The binder, a nanobody, covered a mostly helical surface of a putative methylated DNA-protein cysteine methyltransferase from Gammaproteobacteria. This surface comprised two helical stretches near the target's N-terminus, adjoining loop residues and the C-terminal tail.

Target sequence: MNDSQKIYQVLHSIPKGRLCSYGEVAKLAGLPGKARWVGKLLSQLPADSKLPWFRVINAQGKISFPPGSESHSRQLNHLIEEGSADHQGKILWRECRWC

Starting nanobody: QVQLVESGGGLVQAGGSLRLACIASGRTSRLLYYAWFRQAPGKEREFVAAIIWITGTTYYGESVKGRFTISRDNAKNTVYLQMNRLKPEDTAVYFCAAASRLVDNFYDLSNWNFWGQGTQVTVSS

Predicted complex (target, then binder):
């Protein structure tokens, strides 16, 4: 299994309603220290990807896209739908952290 | 609760092989890592091998690298340790361990949340 496939497998394994940081995904993929590459790989996913990319946020518990951007709102809406953010848009990082 | 049960220990001659199994039961869905440790009489418990459950990525202690293989069977919630070319210094109680959080240092016993009871491996010359 190549490194990208390991990252995709970790991504697929994040349960609904749970959250992971880029660094935690890298570590579980057996690639400690590769958080930036995880971010790059996720940014390259096709627009119709079924992988739950939106469950991955930064280590500060925040979405990496700029606040107010369309990408930020799109990801946040996924998190609200799954219950990992509240209806006011607060990300429930401590409560929903998988690792 | 999580329960880990080891099996497959016994007496074997030097140069021989033995396969240990660790069956995990209970609330295992949160377990991220499994490992084997061993403890010889009068010595501290030492790291043998670990596996990341999701990806099957493996890690080995230096003294067993190339001789031991850790593997998994997802369907049976079972982890194996295949031990080849056994030496008398491999004689120890072997423990299965699991972690529900990320592990940075496999040698740090405090990272491992759950432990089995151990199985004795004795290698005669």
């Amino acid at each position: 299994m190549n490194d990208s496939q390991k990252i995709y497998q970790v991504l697929h394994s994040i349960p609904k309603g749970r959250l992971c940081s880029y660094g935690e995904v890298a570590k579980l993929a057996g690639l400690p220290g590769k958080a930036r590459w995880v971010g790059k790989l996720l940014s390259q996913l096709p627009a119709d990807s079924k992988l739950p990319w939106f469950r991955v946020i930064n280590a500060q518990g925040k979405i990496s896209f700029p606040p107010g951007s369309e990408s930020h709102s799109r990801q946040l809406n996924h998190l609200i739908e799954e219950g990992s953010a509240d209806h006011q848009g607060k990300i429930l990082w401590r409560e929903c952290r998988w690792c | 609760q999580v329960q880990l049960v080891e099996s497959g220990g016994g007496l074997v001659q030097a140069g021989g092989s033995l396969r240990l199994a660790c069956i995990a039961s209970g609330r295992t869905s949160r377990l991220l890592y499994y490992a084997w440790f061993r403890q010889a009489p009068g010595k501290e418990r030492e790291f043998v091998a670990a596996i990341i459950w999701i990806t099957g990525t493996t890690y080995y202690g230096e003294s067993v690298k190339g001789r031991f293989t850790i593997s998994r069977d997802n369907a049976k919630n079972t982890v194996y340790l295949q031990m080849n070319r056994l030496k008398p210094e491999d004689t120890a109680v072997y423990f299965c361990a699991a972690a529900s959080r990320l592990v940075d240092n496999f040698y740090d016993l405090s990272n491992w949340n759950f432990w089995g009871q151990g199985t004795q491996v004795t290698v005669s010359s």

Residues were numbered sequentially along each chain, without an antibody numbering scheme. Every structure and binding outcome was computed, and none was measured. Each round mutated the running best, initially the starting nanobody.

## Round 1: L102F

L102, in the binder's CDR3, lay against target E24, K27, L28 and C99. The L102F variant's predicted binding was far weaker than that of the running best. It could not be placed reliably on the target and was dropped. A rigid aromatic ring may have been too bulky for the space that leucine occupied.

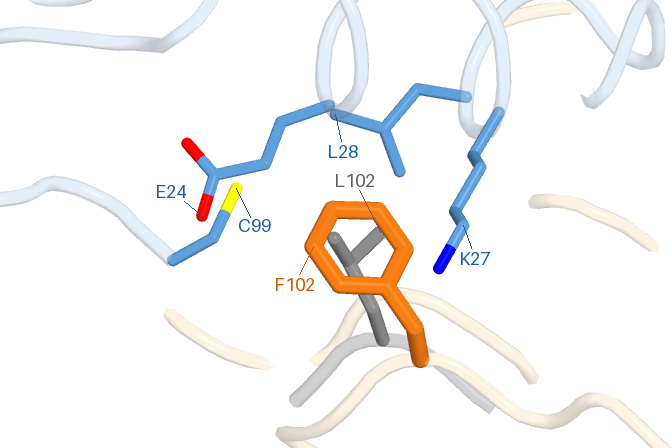
Binder L102F with target E24, K27, L28 and C99 (old side chain gray, new side chain orange, target residues blue). Throughout, dashed lines are the polar contacts of just the one model drawn; a bond that most other predictions lack is treated as absent in the text.

## Round 2: I54F

I54 in CDR2 touched target Q9, V10, S13 and W98 and made a backbone hydrogen bond to Q9. Against the running best, I54F was predicted to give a much poorer binder. No dependable binding mode emerged, possibly because the ring could not settle between the target's helix and W98. I54 stayed.

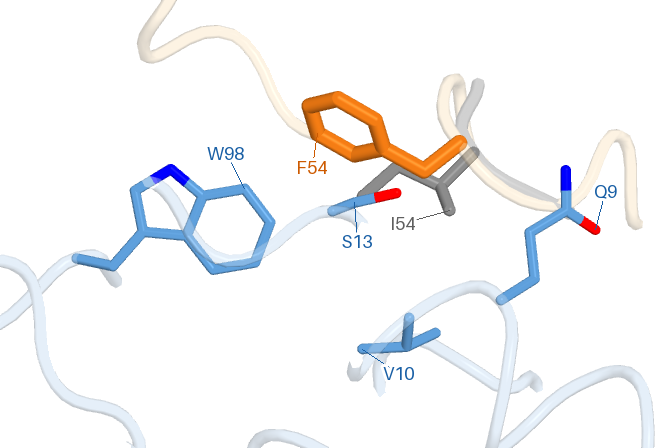
Binder I54F with target Q9, V10, S13 and W98.

## Round 3: T57V

T57 in CDR2 only grazed target K6, A29 and G30. The T57V variant was modelled as the stronger binder and became the running best. V57 rested against target K6 and G30. Replacing a hydroxyl with a methyl group preserved the branched shape and probably suited the hydrocarbon stem of the lysine.

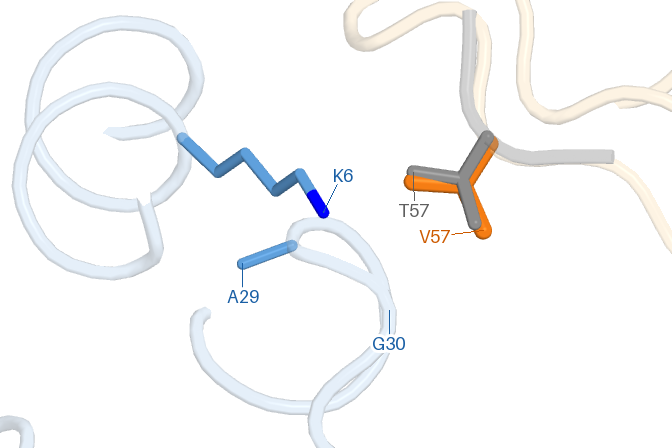
Binder T57V with target K6, A29 and G30.

## Round 4: I54F

I54F was tried again, now alongside V57, with I54 still contacting target Q9, V10, S13 and W98. With this mutation, the nanobody was expected to bind much less tightly. F54 reached target S13 and W98 but lost Q9 and V10, along with the hydrogen bond. The ring apparently fitted only part of the site, and isoleucine was retained.

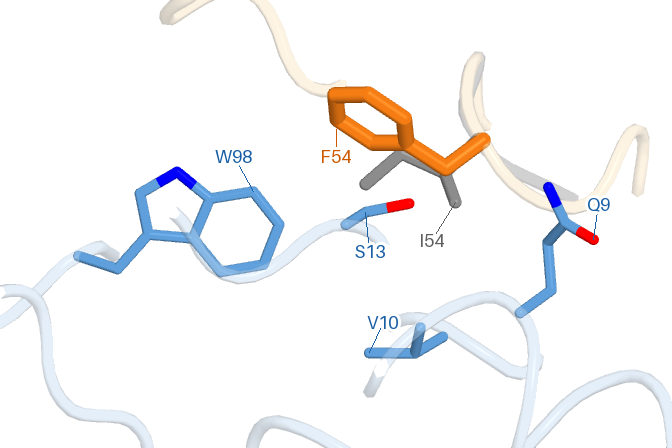
Binder I54F with target Q9, V10, S13 and W98.

## Round 5: L102I

L102I moved the branch point of the side chain lying against target E24, K27, L28 and C99. Computed binding was stronger than that of the running best, and the mutation was carried forward. I102 touched the same target residues, so the contacts did not explain the gain. Branching nearer the backbone may have improved the fit or steadied CDR3.

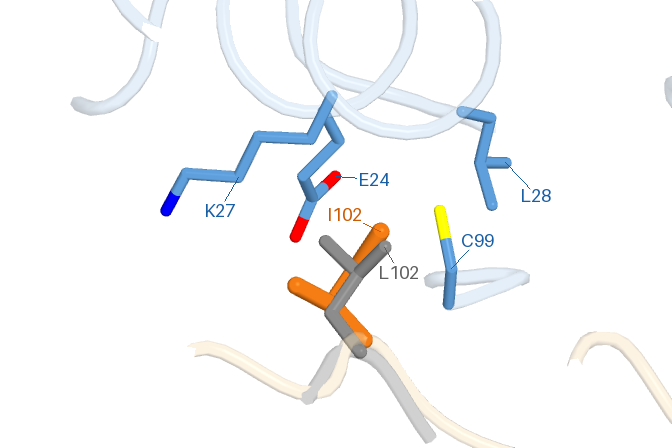
Binder L102I with target E24, K27, L28 and C99.

## Round 6: V57M

V57M lengthened the side chain that met target K6 and G30. It was predicted to leave the nanobody a far poorer binder than the running best. M57 kept both partners, so the cause was unclear, although a long, flexible chain may have been costlier to hold in place than valine. V57 remained.

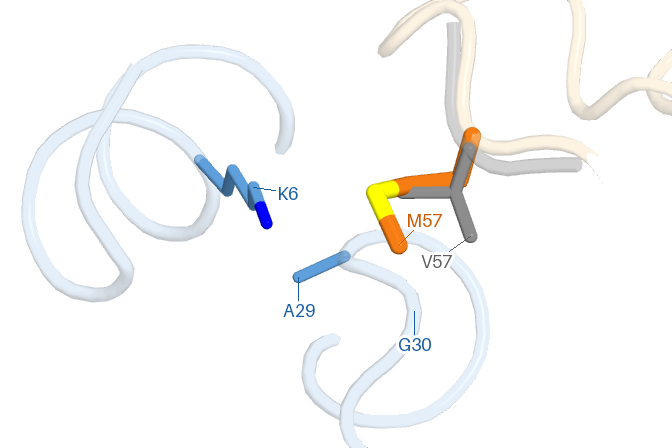
Binder V57M with target K6, A29 and G30.

## Round 7: Y33N

Y33 in CDR1 leaned on target L28. The Y33N variant was modelled as much the weaker binder and was set aside. N33 made no lasting contact with the target, and the binder's neighbouring L32 also lost L28. The tyrosine ring probably both covered this nonpolar residue and helped position CDR1.

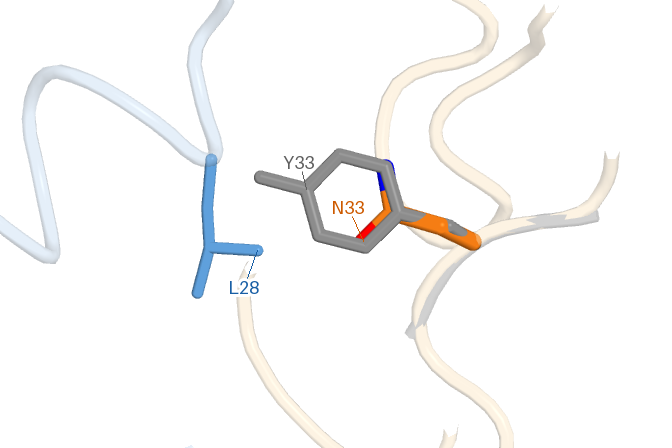
Binder Y33N with target L28.

## Round 8: I52S and I102Y

I52 in CDR2 touched target L28, and I102 touched E24, K27, L28 and C99. With I52S and I102Y together, the nanobody was expected to bind far less tightly. Its position on the target was uncertain, and neither mutation was kept. Serine removed nonpolar surface beside target L28, while tyrosine returned a ring to binder position 102, so either could have been responsible.

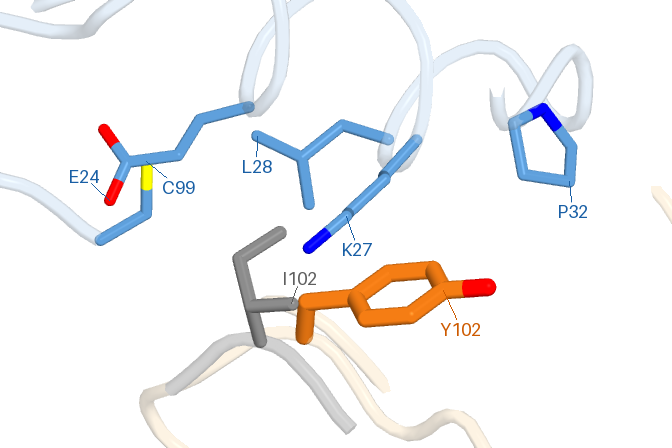
Binder I102Y with target E24, K27, L28, P32 and C99.

## Round 9: D104F

D104 in CDR3 formed a salt bridge with target K27. Predicted binding of the D104F variant was far weaker than that of the running best. F104 still lay against the lysine but could not pair with its charge. Nonpolar contact was apparently a poor substitute here, and D104 was retained.

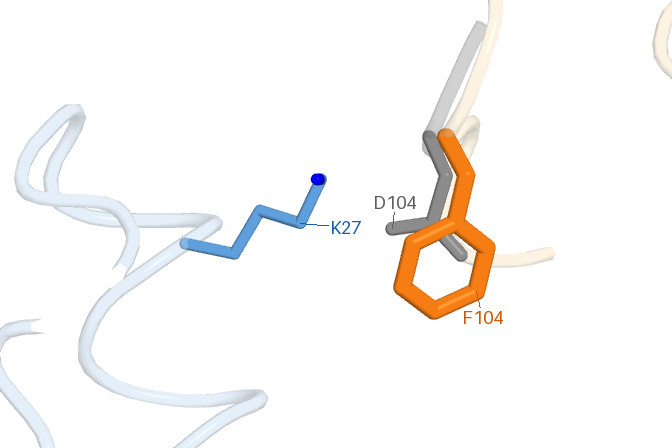
Binder D104F with target K27.

## Round 10: T55V and N113G

T55 in CDR2 touched target K6 and hydrogen-bonded to the backbone of target L28, whereas N113 in CDR3 had no persistent target contact. Together, T55V and N113G were predicted to give a better binder, and both entered the running best.

V55 contacted target K6, Q9 and A29, while G113 remained out of contact. The threonine's hydrogen bond was gone, as was the backbone bond from binder I54 to target Q9. Broader nonpolar packing may have outweighed these losses, but glycine could also have altered CDR3, so neither mutation could be credited alone.

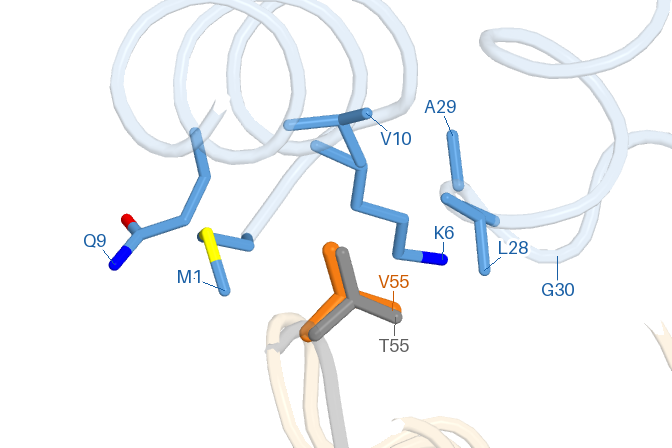
Binder T55V with nearby target residues, including K6, Q9, L28 and A29.

## Round 11: I102K

I102K introduced a positive charge where isoleucine met target E24, K27, L28 and C99. The variant was modelled as by far the weaker binder and was discarded. No credible placement was found. Although lysine might have paired with target E24, it would also have brought charge close to K27 and the nonpolar L28.

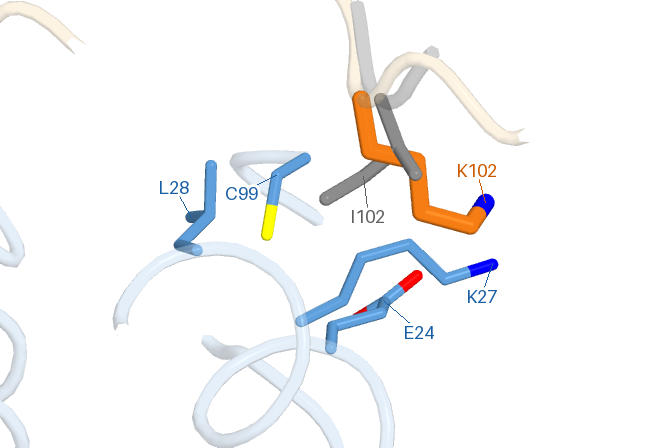
Binder I102K with target E24, K27, L28 and C99.

## Round 12: I52E

I52E replaced a side chain resting on target L28 with an acidic one. With it, the nanobody was expected to bind much less tightly, and I52 stayed. The variant had no well-defined position on the target. Burying a carboxylate against leucine would probably have cost its hydration with little in return.

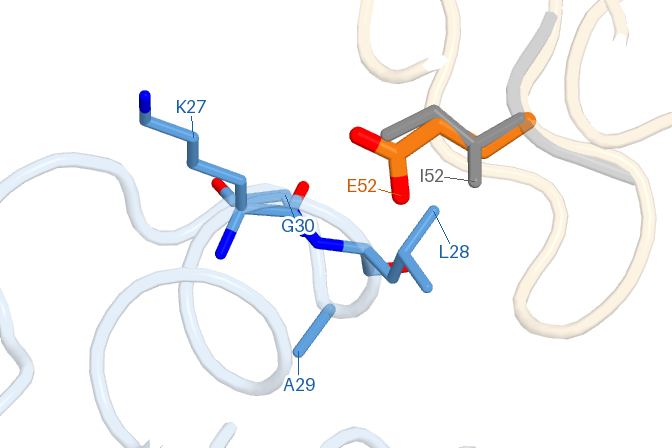
Binder I52E, laid onto the earlier design's pose, with target K27, L28, A29 and G30.

## Round 13: V55Y

V55 sat against target K6, Q9 and A29. Computed binding of the V55Y variant was far weaker than that of the running best. The complex could not be modelled reliably, and valine was kept. A site that had accommodated threonine and valine probably lacked room for tyrosine.

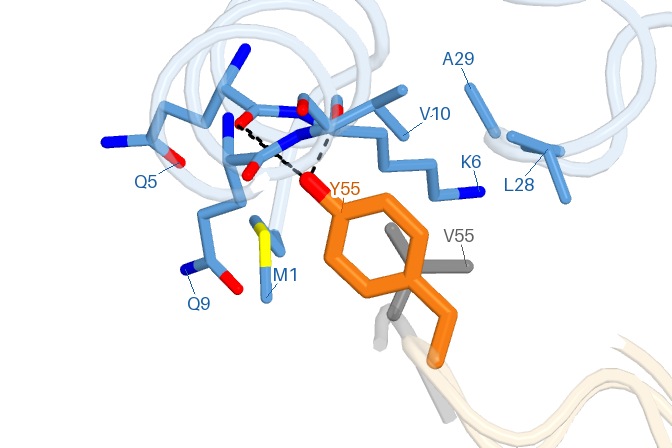
Binder V55Y with nearby target residues, including K6, Q9 and A29.

## Round 14: I102D

I102D placed a negative charge at the position touching target E24, K27, L28 and C99. Against the running best, it was predicted to give a much poorer binder and was rejected. D102 touched target K27, formed a salt bridge with it and made a main-chain hydrogen bond to the backbone of C99. However, it lost L28 and sat close to the similarly charged E24. The new polar bonds apparently could not offset the repulsion and the lost packing.

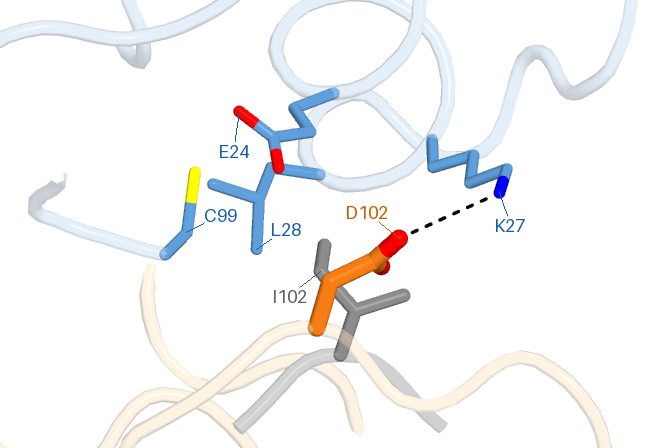
Binder I102D with target E24, K27, L28 and C99.

## Round 15: I102S

I102S put a small, neutral side chain in place of the isoleucine contacting target E24, K27, L28 and C99. The variant was modelled as the weaker binder, though by less than I102D, and was not kept. S102 touched target K27 and made the same backbone hydrogen bond to C99, but no longer reached E24 or L28. The comparison suggested that lost packing was costly in itself and that a negative charge added to the penalty.

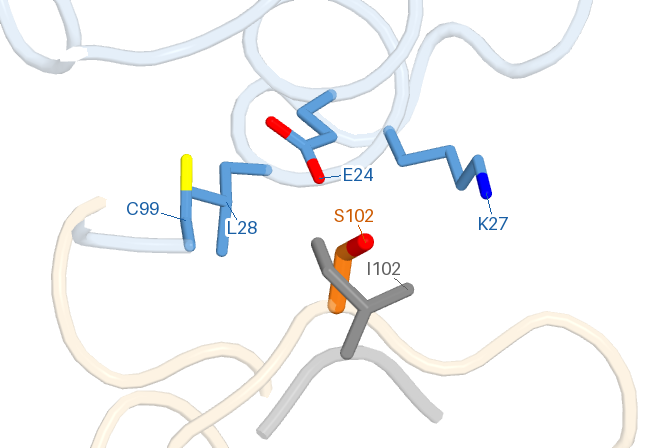
Binder I102S with target E24, K27, L28 and C99.

## Round 16: V55T and I102L

V55T and I102L restored two starting residues, replacing a valine that touched target K6, Q9 and A29 and an isoleucine that touched E24, K27, L28 and C99. With both, the nanobody was expected to bind far less tightly, and the running best stood. T55 kept target K6 and regained its hydrogen bond to the L28 backbone, but lost Q9 and A29. L102 had the same partners as isoleucine. The result agreed with rounds 5 and 10, although it did not separate the two reversions.

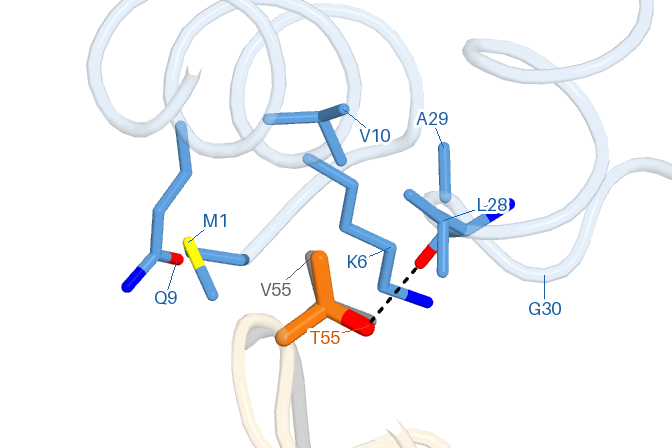
Binder V55T with nearby target residues, including K6, Q9, L28 and A29.

## Round 17: L32E and D104S

L32 in CDR1 lay against target L28, W98 and C99, and D104 paired with target K27. Predicted binding with L32E and D104S was far weaker than that of the running best. No trustworthy binding mode was obtained, and both were dropped. One mutation put charge on a nonpolar patch and the other removed the salt-bridging acid, so either or both could have caused the decline.

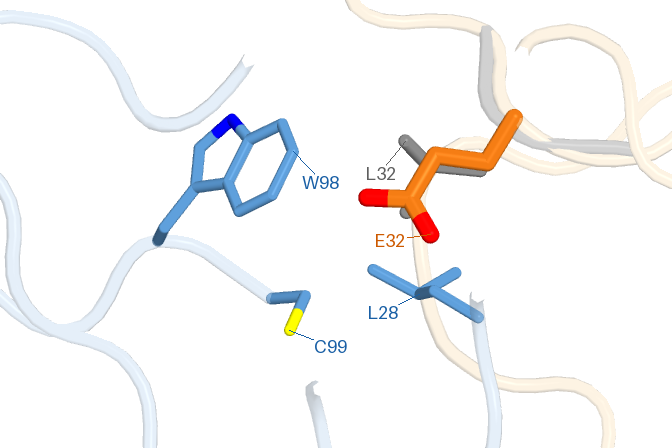
Binder L32E, laid onto the earlier design's pose, with target L28, W98 and C99.

## Round 18: I52V and V55A

I52V and V55A shortened two CDR2 side chains, the first touching target L28 and the second K6, Q9 and A29. The pair was predicted to leave the nanobody a much poorer binder and was not adopted. V52 still reached target L28, and A55 kept K6 and A29 but lost Q9. Binder I54 also lost target S13. The smaller residues may have loosened the whole loop's fit, but their individual effects were unresolved.

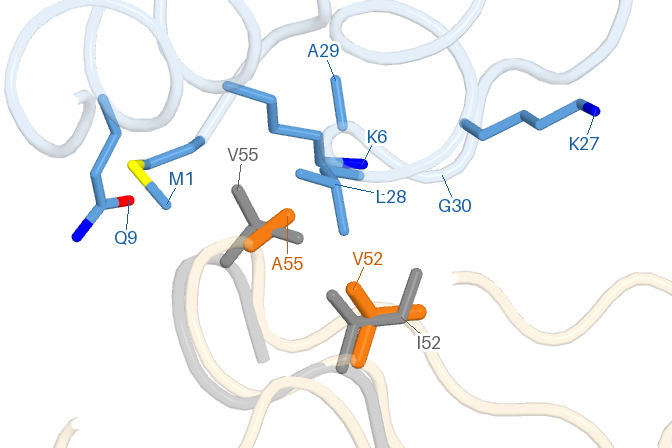
Binder V55A and I52V with nearby target residues, including K6, Q9, L28 and A29.

## Overall best design and target preferences

The overall best design came from round 10 and carried T55V, T57V, L102I and N113G. Its interface was modelled with confidence, and its predicted binding was far stronger than that of the starting nanobody.

Final nanobody: QVQLVESGGGLVQAGGSLRLACIASGRTSRLLYYAWFRQAPGKEREFVAAIIWIVGVTYYGESVKGRFTISRDNAKNTVYLQMNRLKPEDTAVYFCAAASRIVDNFYDLSNWGFWGQGTQVTVSS

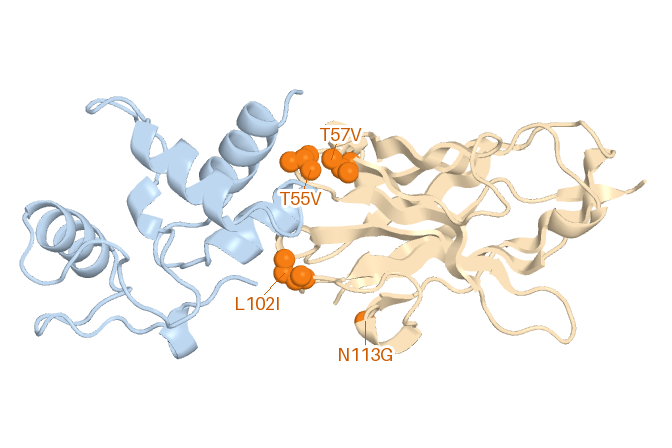
The final complex, with the target in pale blue, the binder in pale orange and side chains that differ from the start as orange spheres.

The predictions favored a closely fitted, mostly nonpolar interface centred on target L28, which was covered by binder L32, Y33, I52 and I102. At binder position 102, isoleucine did best and leucine was workable, whereas aromatic, charged and small polar residues fared worse. Along the target's first helix and the nearby A29 and G30, compact branched side chains were preferred: isoleucine at binder position 54 and valine at 55 and 57, although V55 was gained only together with G113. Binder L32 and I54 also covered target W98, and the favored charge pair joined binder D104 to target K27.

The predictions argued against rings at binder positions 54, 55 and 102, methionine at 57, shortening 52 and 55 together, polar replacements facing target L28, and loss of the acid at binder position 104. Added hydrogen bonds or salt bridges did not make up for lost nonpolar packing in these models.